Reading a minibinder interface on a BrnT family toxin

The most distinctive residue at this site is a lysine on a target helix, hydrogen-bonded to a stretch of binder backbone that curls around it. The target is a BrnT family toxin from Brevundimonas, and the binder is a 71-residue minibinder. All structures and outcomes here are computed predictions, and none comes from an assay.

Target sequence: MLISYDEQKRAETLEHRGLDFADAGEVLFSDEPLLEALDDRKEYGEQRWQTMGPFRGDIVMIVWTLRDGAHRIISMRKCNDREKGKYHATVDRSG

Starting binder: QSNPAVVFRFRARKRKGKTARVTFRRDGEEKVVEGEASVDALNRYHVEIYDADAGSYTLDPDVEITIEYLD

Predicted structure:
Amino acid sequence: MLISYDEQKRAETLEHRGLDFADAGEVLFSDEPLLEALDDRKEYGEQRWQTMGPFRGDIVMIVWTLRDGAHRIISMRKCNDREKGKYHATVDRSG
Amino acid sequence: QSNPAVVFRFRARKRKGKTARVTFRRDGEEKVVEGEASVDALNRYHVEIYDADAGSYTLDPDVEITIEYLD
Repeated sequence: MLISYDEQKRAETLEHRGLDFADAGEVLFSDEPLLEALDDRKEYGEQRWQTMGPFRGDIVMIVWTLRDGAHRIISMRKCNDREKGKYHATVDRSG
Repeated sequence: QSNPAVVFRFRARKRKGKTARVTFRRDGEEKVVEGEASVDALNRYHVEIYDADAGSYTLDPDVEITIEYLD
């Protein structure tokens, strides 16, 4: 399972959000429960996926696209409190 | 038209081949979609559904999701 990204975006996201695209595989390829959806809007000229899952004690949202056999990371951010609550409730309720 | 959504794994349980009924609920409105519990390329159990609204509902914090496995 391969990760790729734009290096400049990786560095900016790490500097401003403290999240490194290089670590996205810890979420995307983990055994933990994930919520994941294809963004069905074609306005971007490519299909994008959004994955919500646990990362080092937080819940994060990762936007990625499949390109050349790799998960190409577009963005990575911490989820807000409402999103985290939804994740945990879904996992607990589906138990 | 349908798009894949809701990839959900249960580490402690194996549900291969069972039907999963996924209920999306917001403000008293419900939408029910069925899918199958299967195994992905990483040998993880997951539930995939295909539905026109699944992409917008799956990650929306105002939407409650319940998964029921049917025998």

That lysine is target K86, met by the backbone of binder Y57, T58, D60 and V63. Nearby, binder L59 sits against target L35, A37, Q50, M52 and M61, while the binder's first strand runs along target L34 to L38. Every swap below is in the binder, and each mutant is compared with the parent sequence, meaning the best design at that point.

I67→S seems to diminish predicted affinity. The isoleucine, on the fifth strand, only grazes target S94. Serine hydrogen-bonds to it, and binder E64 gains a salt bridge to target R93. Exposed polar contacts compete with water, so they may not repay the loss of a hydrophobic, strand-favoring residue. I67 stays.

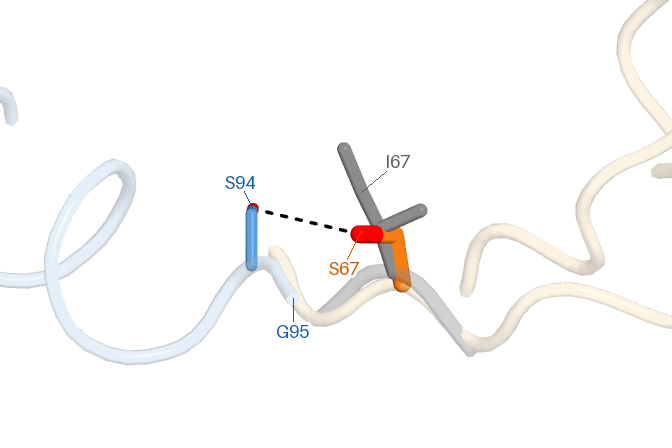
I67→S beside target S94 and G95, with the old side chain in gray, the new one in orange and target residues in blue. In every panel, a dashed line is a polar contact in that particular model; the text counts only contacts that most of the models share.

A12→L is probably a neutral change for predicted binding. Neither side chain makes lasting contact with the target from this loop, so the added hydrophobic bulk has no partner there. Contacts elsewhere shuffle without a net benefit, and the parent sequence is kept.

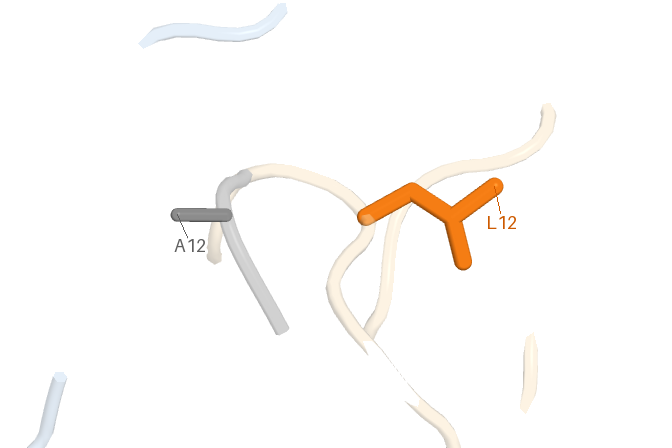
A12→L, with the old binder laid onto the new pose and no target residue close enough to draw.

Following E64→V, the modelled complex is far less stable. The glutamate, on the fifth strand, only brushes target R93, yet with valine the binder can no longer be placed reliably on the target. So light a contact does not explain so large a drop. The swap is discarded.

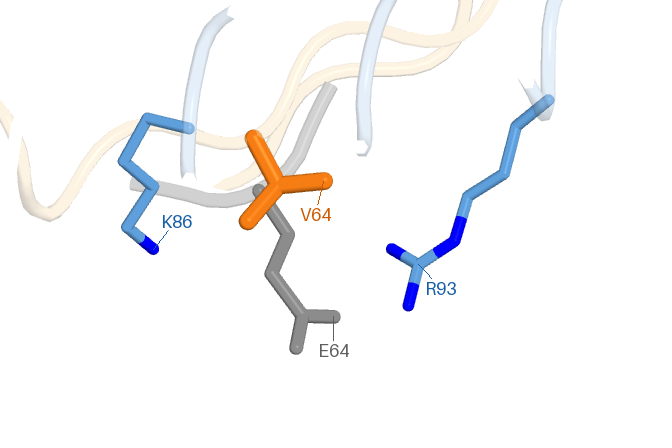
E64→V, shown with target K86 and R93.

For D60→S, the predicted effect on binding is unfavorable. Both residues bond to target K86 through the loop backbone. Binder Y57 loses its own bond to that lysine, binder V7 leaves target E36, and binder R15 gains a bond to the backbone of target S94. The same losses accompany the neutral A12→L, so they are a poor explanation. D60 stays.

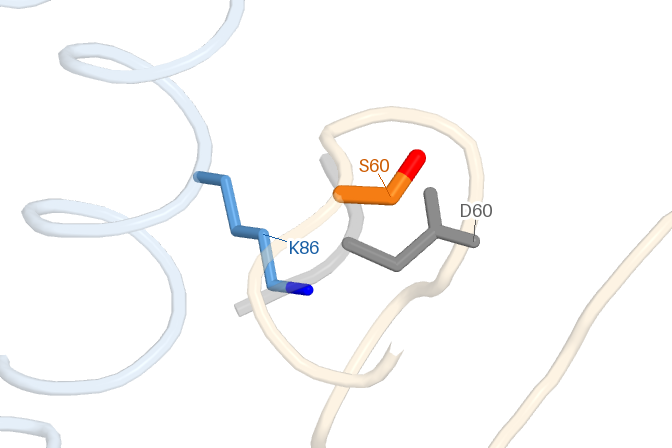
D60→S next to target K86.

V63→W leaves the binder's predicted hold on the target as it was. This loop residue also meets target K86 through its backbone, which tryptophan can do as well as valine. The large ring finds no steady packing on the target, and the swap is not carried forward.

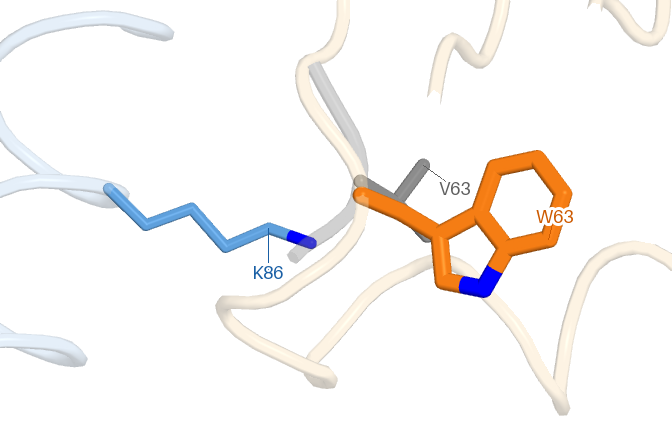
V63→W next to target K86.

A5→S seems to leave predicted affinity intact. Alanine, on the first strand, lightly touches target E36 and A37, while serine makes a backbone-to-backbone hydrogen bond with target L38. That bond needs no hydroxyl, and it comes with mixed changes elsewhere, including loss of the bond from binder Y57 to target K86. The parent sequence keeps alanine.

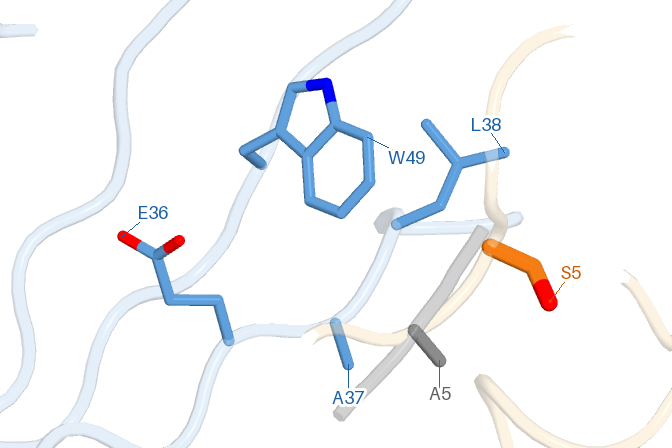
A5→S among target E36, A37, L38 and W49.

Y69→F probably makes a better binder, according to the prediction. Tyrosine, on the fifth strand, has no persistent target contact, and phenylalanine only just reaches target S94. Binder R9 replaces binder V7 in packing against target E36, and binder T66 comes off target R93. Removing the hydroxyl may let the ring settle differently, but the contacts do not clearly explain the gain. This mutant becomes the parent sequence.

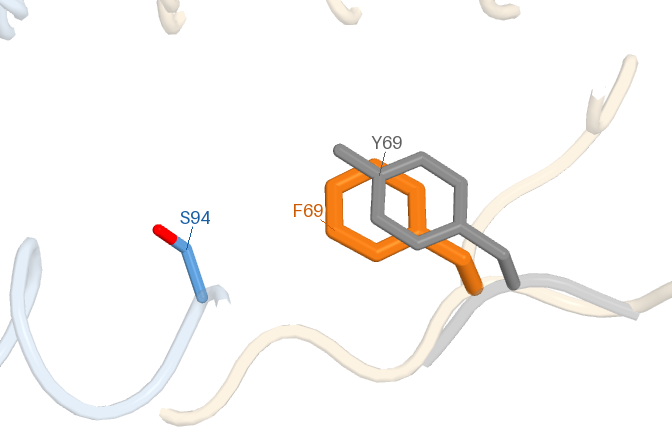
Y69→F near target S94.

With G55→I, the complex is predicted to be more stable. Glycine, in the binder's helix, has no side chain and scarcely reaches target A37 and L38. Isoleucine rests against target L38 and D40, and binder V6 now packs against target A37. The likely benefit is that a branched hydrocarbon fills empty space beside the target's leucine. I55 joins F69 in the parent sequence.

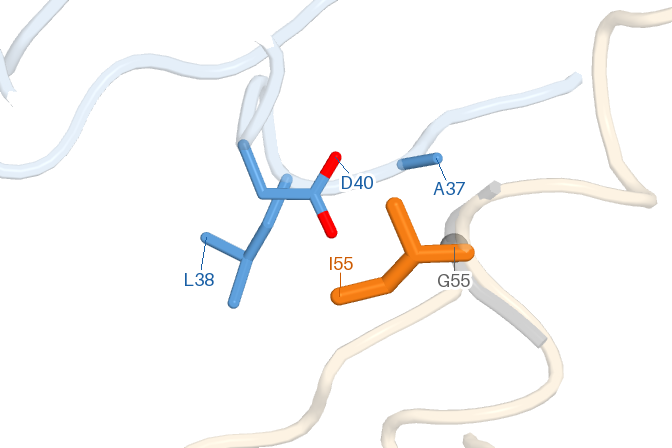
G55→I with target A37, L38 and D40.

The computed effect of V63→A on binding is null. The backbone bond to target K86 survives and the other contacts hold. Since both alanine and tryptophan can stand in for valine, this position appears to contribute mainly its backbone. V63 is retained.

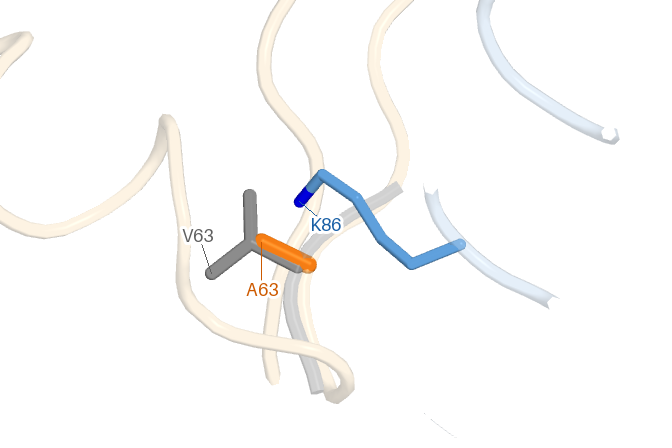
V63→A next to target K86.

K14→E leaves the modelled grip on the target unchanged. Neither lysine nor glutamate keeps in contact with the target from this loop, which is presumably why even a charge reversal goes unnoticed. The parent sequence keeps K14.

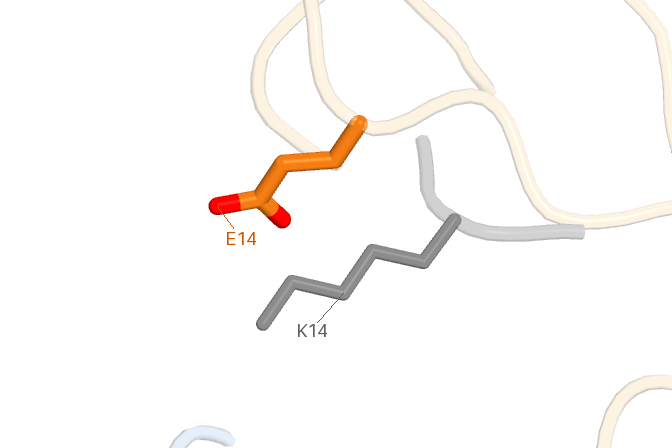
K14→E, with the old binder overlaid on the new pose and no target residue near enough to show.

D60→W appears to lower predicted affinity. The backbone still bonds to target K86, but the ring adds no packing, and the salt bridge from binder D62 to target R82 disappears. Tryptophan may suit the loop's shape poorly, though the contacts alone do not establish the cause. The swap is dropped.

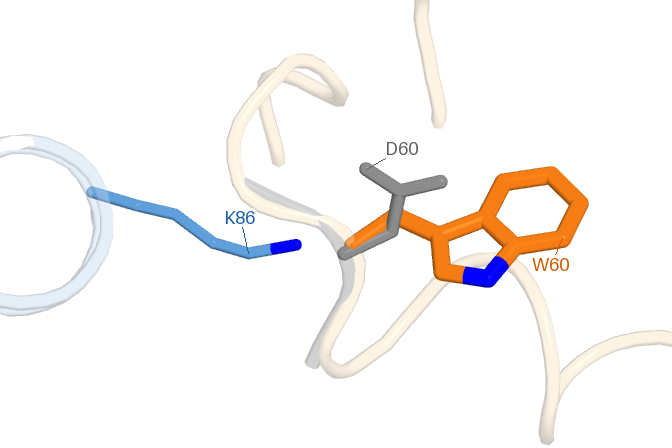
D60→W next to target K86.

T58→W is probably a worse binder by the prediction. Threonine, in the helix, lies against target A37 and bonds to target K86 through its backbone. Tryptophan keeps both, spreads over target L35, E36, Q50, M52 and M61, and hydrogen-bonds to the backbone of target E36. However, much of that surface already belongs to binder L59, which loses target L35 and A37, while binder V6 also loses target A37. The ring seems to displace neighbors that fit better, so a residue's new contacts have to be weighed against what it pushes aside. T58 stays.

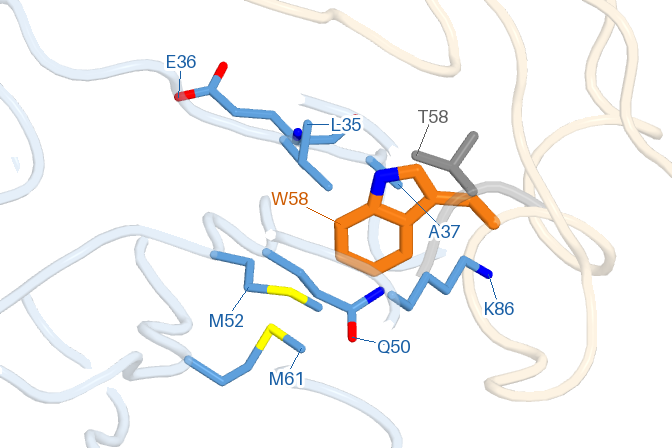
T58→W with target L35, E36, A37, Q50, M52, M61 and K86.

After E64→T, the modelled complex is about equally stable. Glutamate lies against target R93 in this parent sequence, and threonine gives up that contact at no evident cost. The earlier result with valine is therefore hard to blame on lost charge or a branched side chain, since threonine shares both. Polarity may matter, although the two mutants also come from different parent sequences. E64 is kept.

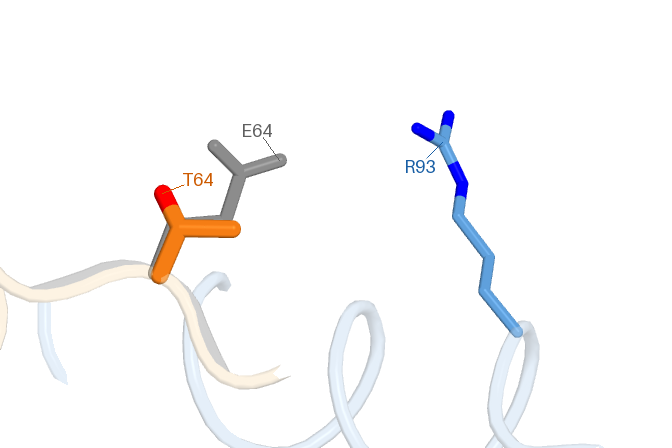
E64→T near target R93.

For R9→L, the effect on predicted binding comes out unfavorable. Leucine preserves the first strand's backbone pairing with target L34 and the packing against target L34 and E36, but it cannot make arginine's salt bridge to target E36. New contacts from binder F10 to target P33 and from binder I65 to target R93 do not make up the difference. The acidic partner probably favors a positive charge here, and R9 stays.

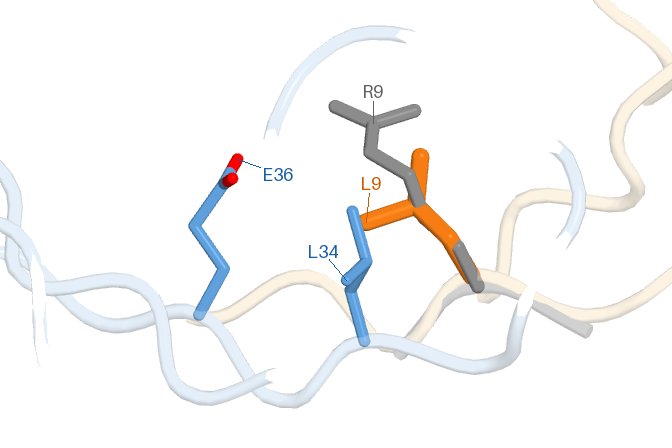
R9→L across from target L34 and E36.

D62→E leaves the predicted hold much as it was. Both acids form a salt bridge from this loop to target R82, whose long, flexible side chain can presumably accommodate the extra methylene. The parent sequence keeps aspartate.

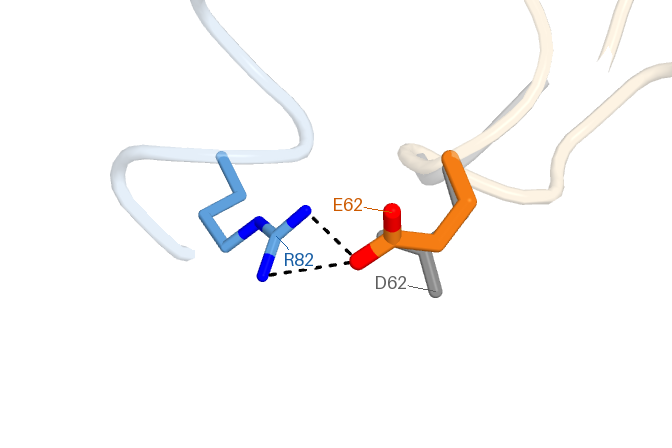
D62→E beside target R82.

A5→S, now made in the parent sequence carrying I55 and F69, again seems to leave predicted affinity intact. Here alanine already has the backbone-to-backbone bond with target L38, and serine simply keeps it. That supports reading the bond as a feature of strand pairing, available to either residue. A5 remains.

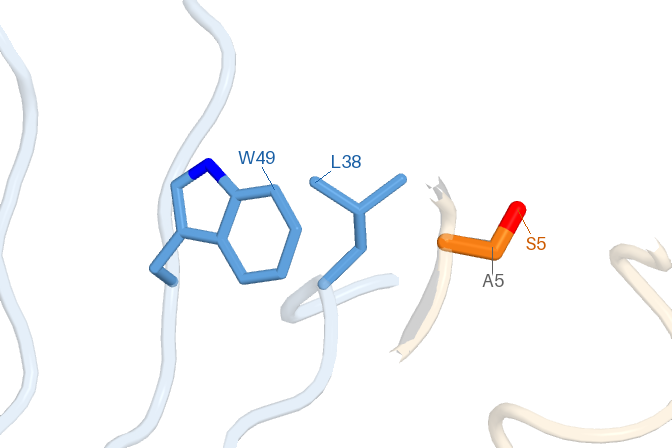
A5→S with target L38 and W49.

D60→Q is probably neutral for computed binding. Its backbone bond to target K86 persists, while binder Y57 loses its bond to that lysine and binder D62 loses its salt bridge to target R82. Those losses also occur with serine and tryptophan respectively, so neither is enough to explain why those mutants fare worse. Nor does the negative charge at this position look essential. The contacts leave the tolerance for glutamine unexplained, and D60 is kept.

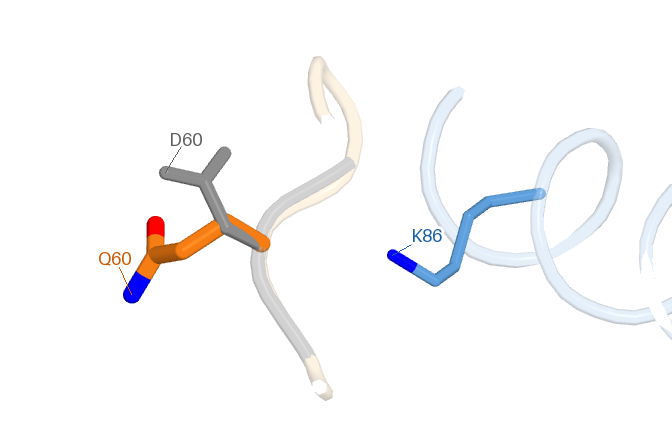
D60→Q next to target K86.

R44→L loosens the binder's predicted hold on the target. From the fourth strand, arginine hydrogen-bonds to the backbone of target L28 and S30 and lies against target D31. Leucine keeps only the packing. Binder R9 also abandons target E36 for the backbone of target S30, binder R11 pairs with target D31, and binder L42 leaves target M1. Exposed backbone carbonyls need donors that leucine lacks, which plausibly accounts for both the drop and the rearrangement. R44 stays.

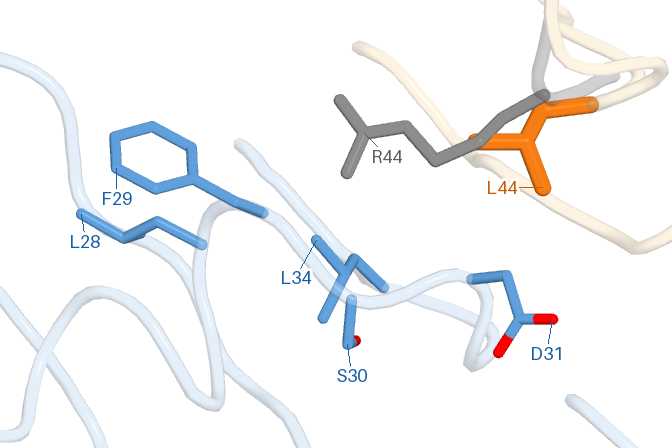
R44→L with target L28, F29, S30, D31 and L34.

The best design overall is the starting binder with G55→I and Y69→F. It is predicted to bind far better than the start, and its interface is modelled with confidence.

Final binder: QSNPAVVFRFRARKRKGKTARVTFRRDGEEKVVEGEASVDALNRYHVEIYDADAISYTLDPDVEITIEFLD

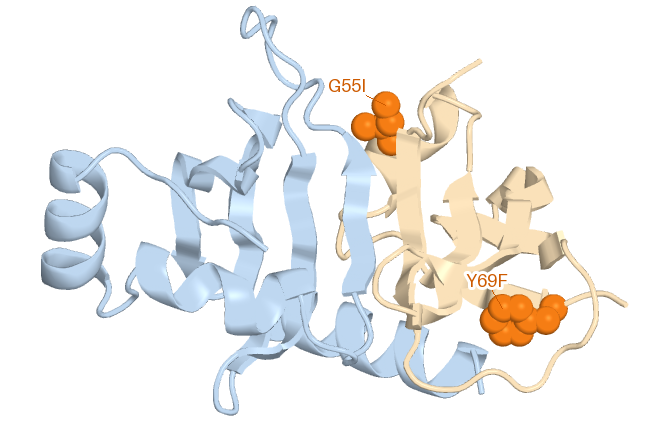
The whole final complex, with the target in pale blue, the binder in pale orange and the changed side chains, I55 and F69, as orange spheres.

The predictions favor a binder that pairs a strand with this target and packs hydrophobic side chains alongside it. Binder A5, V7 and R9 make backbone bonds to target L38, E36 and L34, binder F8 covers target L35, and binder L59 occupies the patch around target M52 and M61. Isoleucine at binder position 55 extends the packing over target L38 and D40, while a compact threonine at 58 leaves L59 its room. On the binder's fifth strand, isoleucine is favored over serine at 67, and phenylalanine over tyrosine at 69.

On the polar side, the predictions favor arginine at binder position 9, facing target E36, and at 44, facing the backbone of target L28 and S30. Either acid at binder position 62 can meet target R82. Target K86 is held by binder backbone, with wide latitude in side-chain size at binder position 63 but a preference for aspartate or glutamine at 60. The swaps to avoid in the binder are leucine for either of those arginines, tryptophan at 58, serine or tryptophan at 60, serine at 67 and, above all, valine at 64, where polar glutamate and threonine are both tolerated.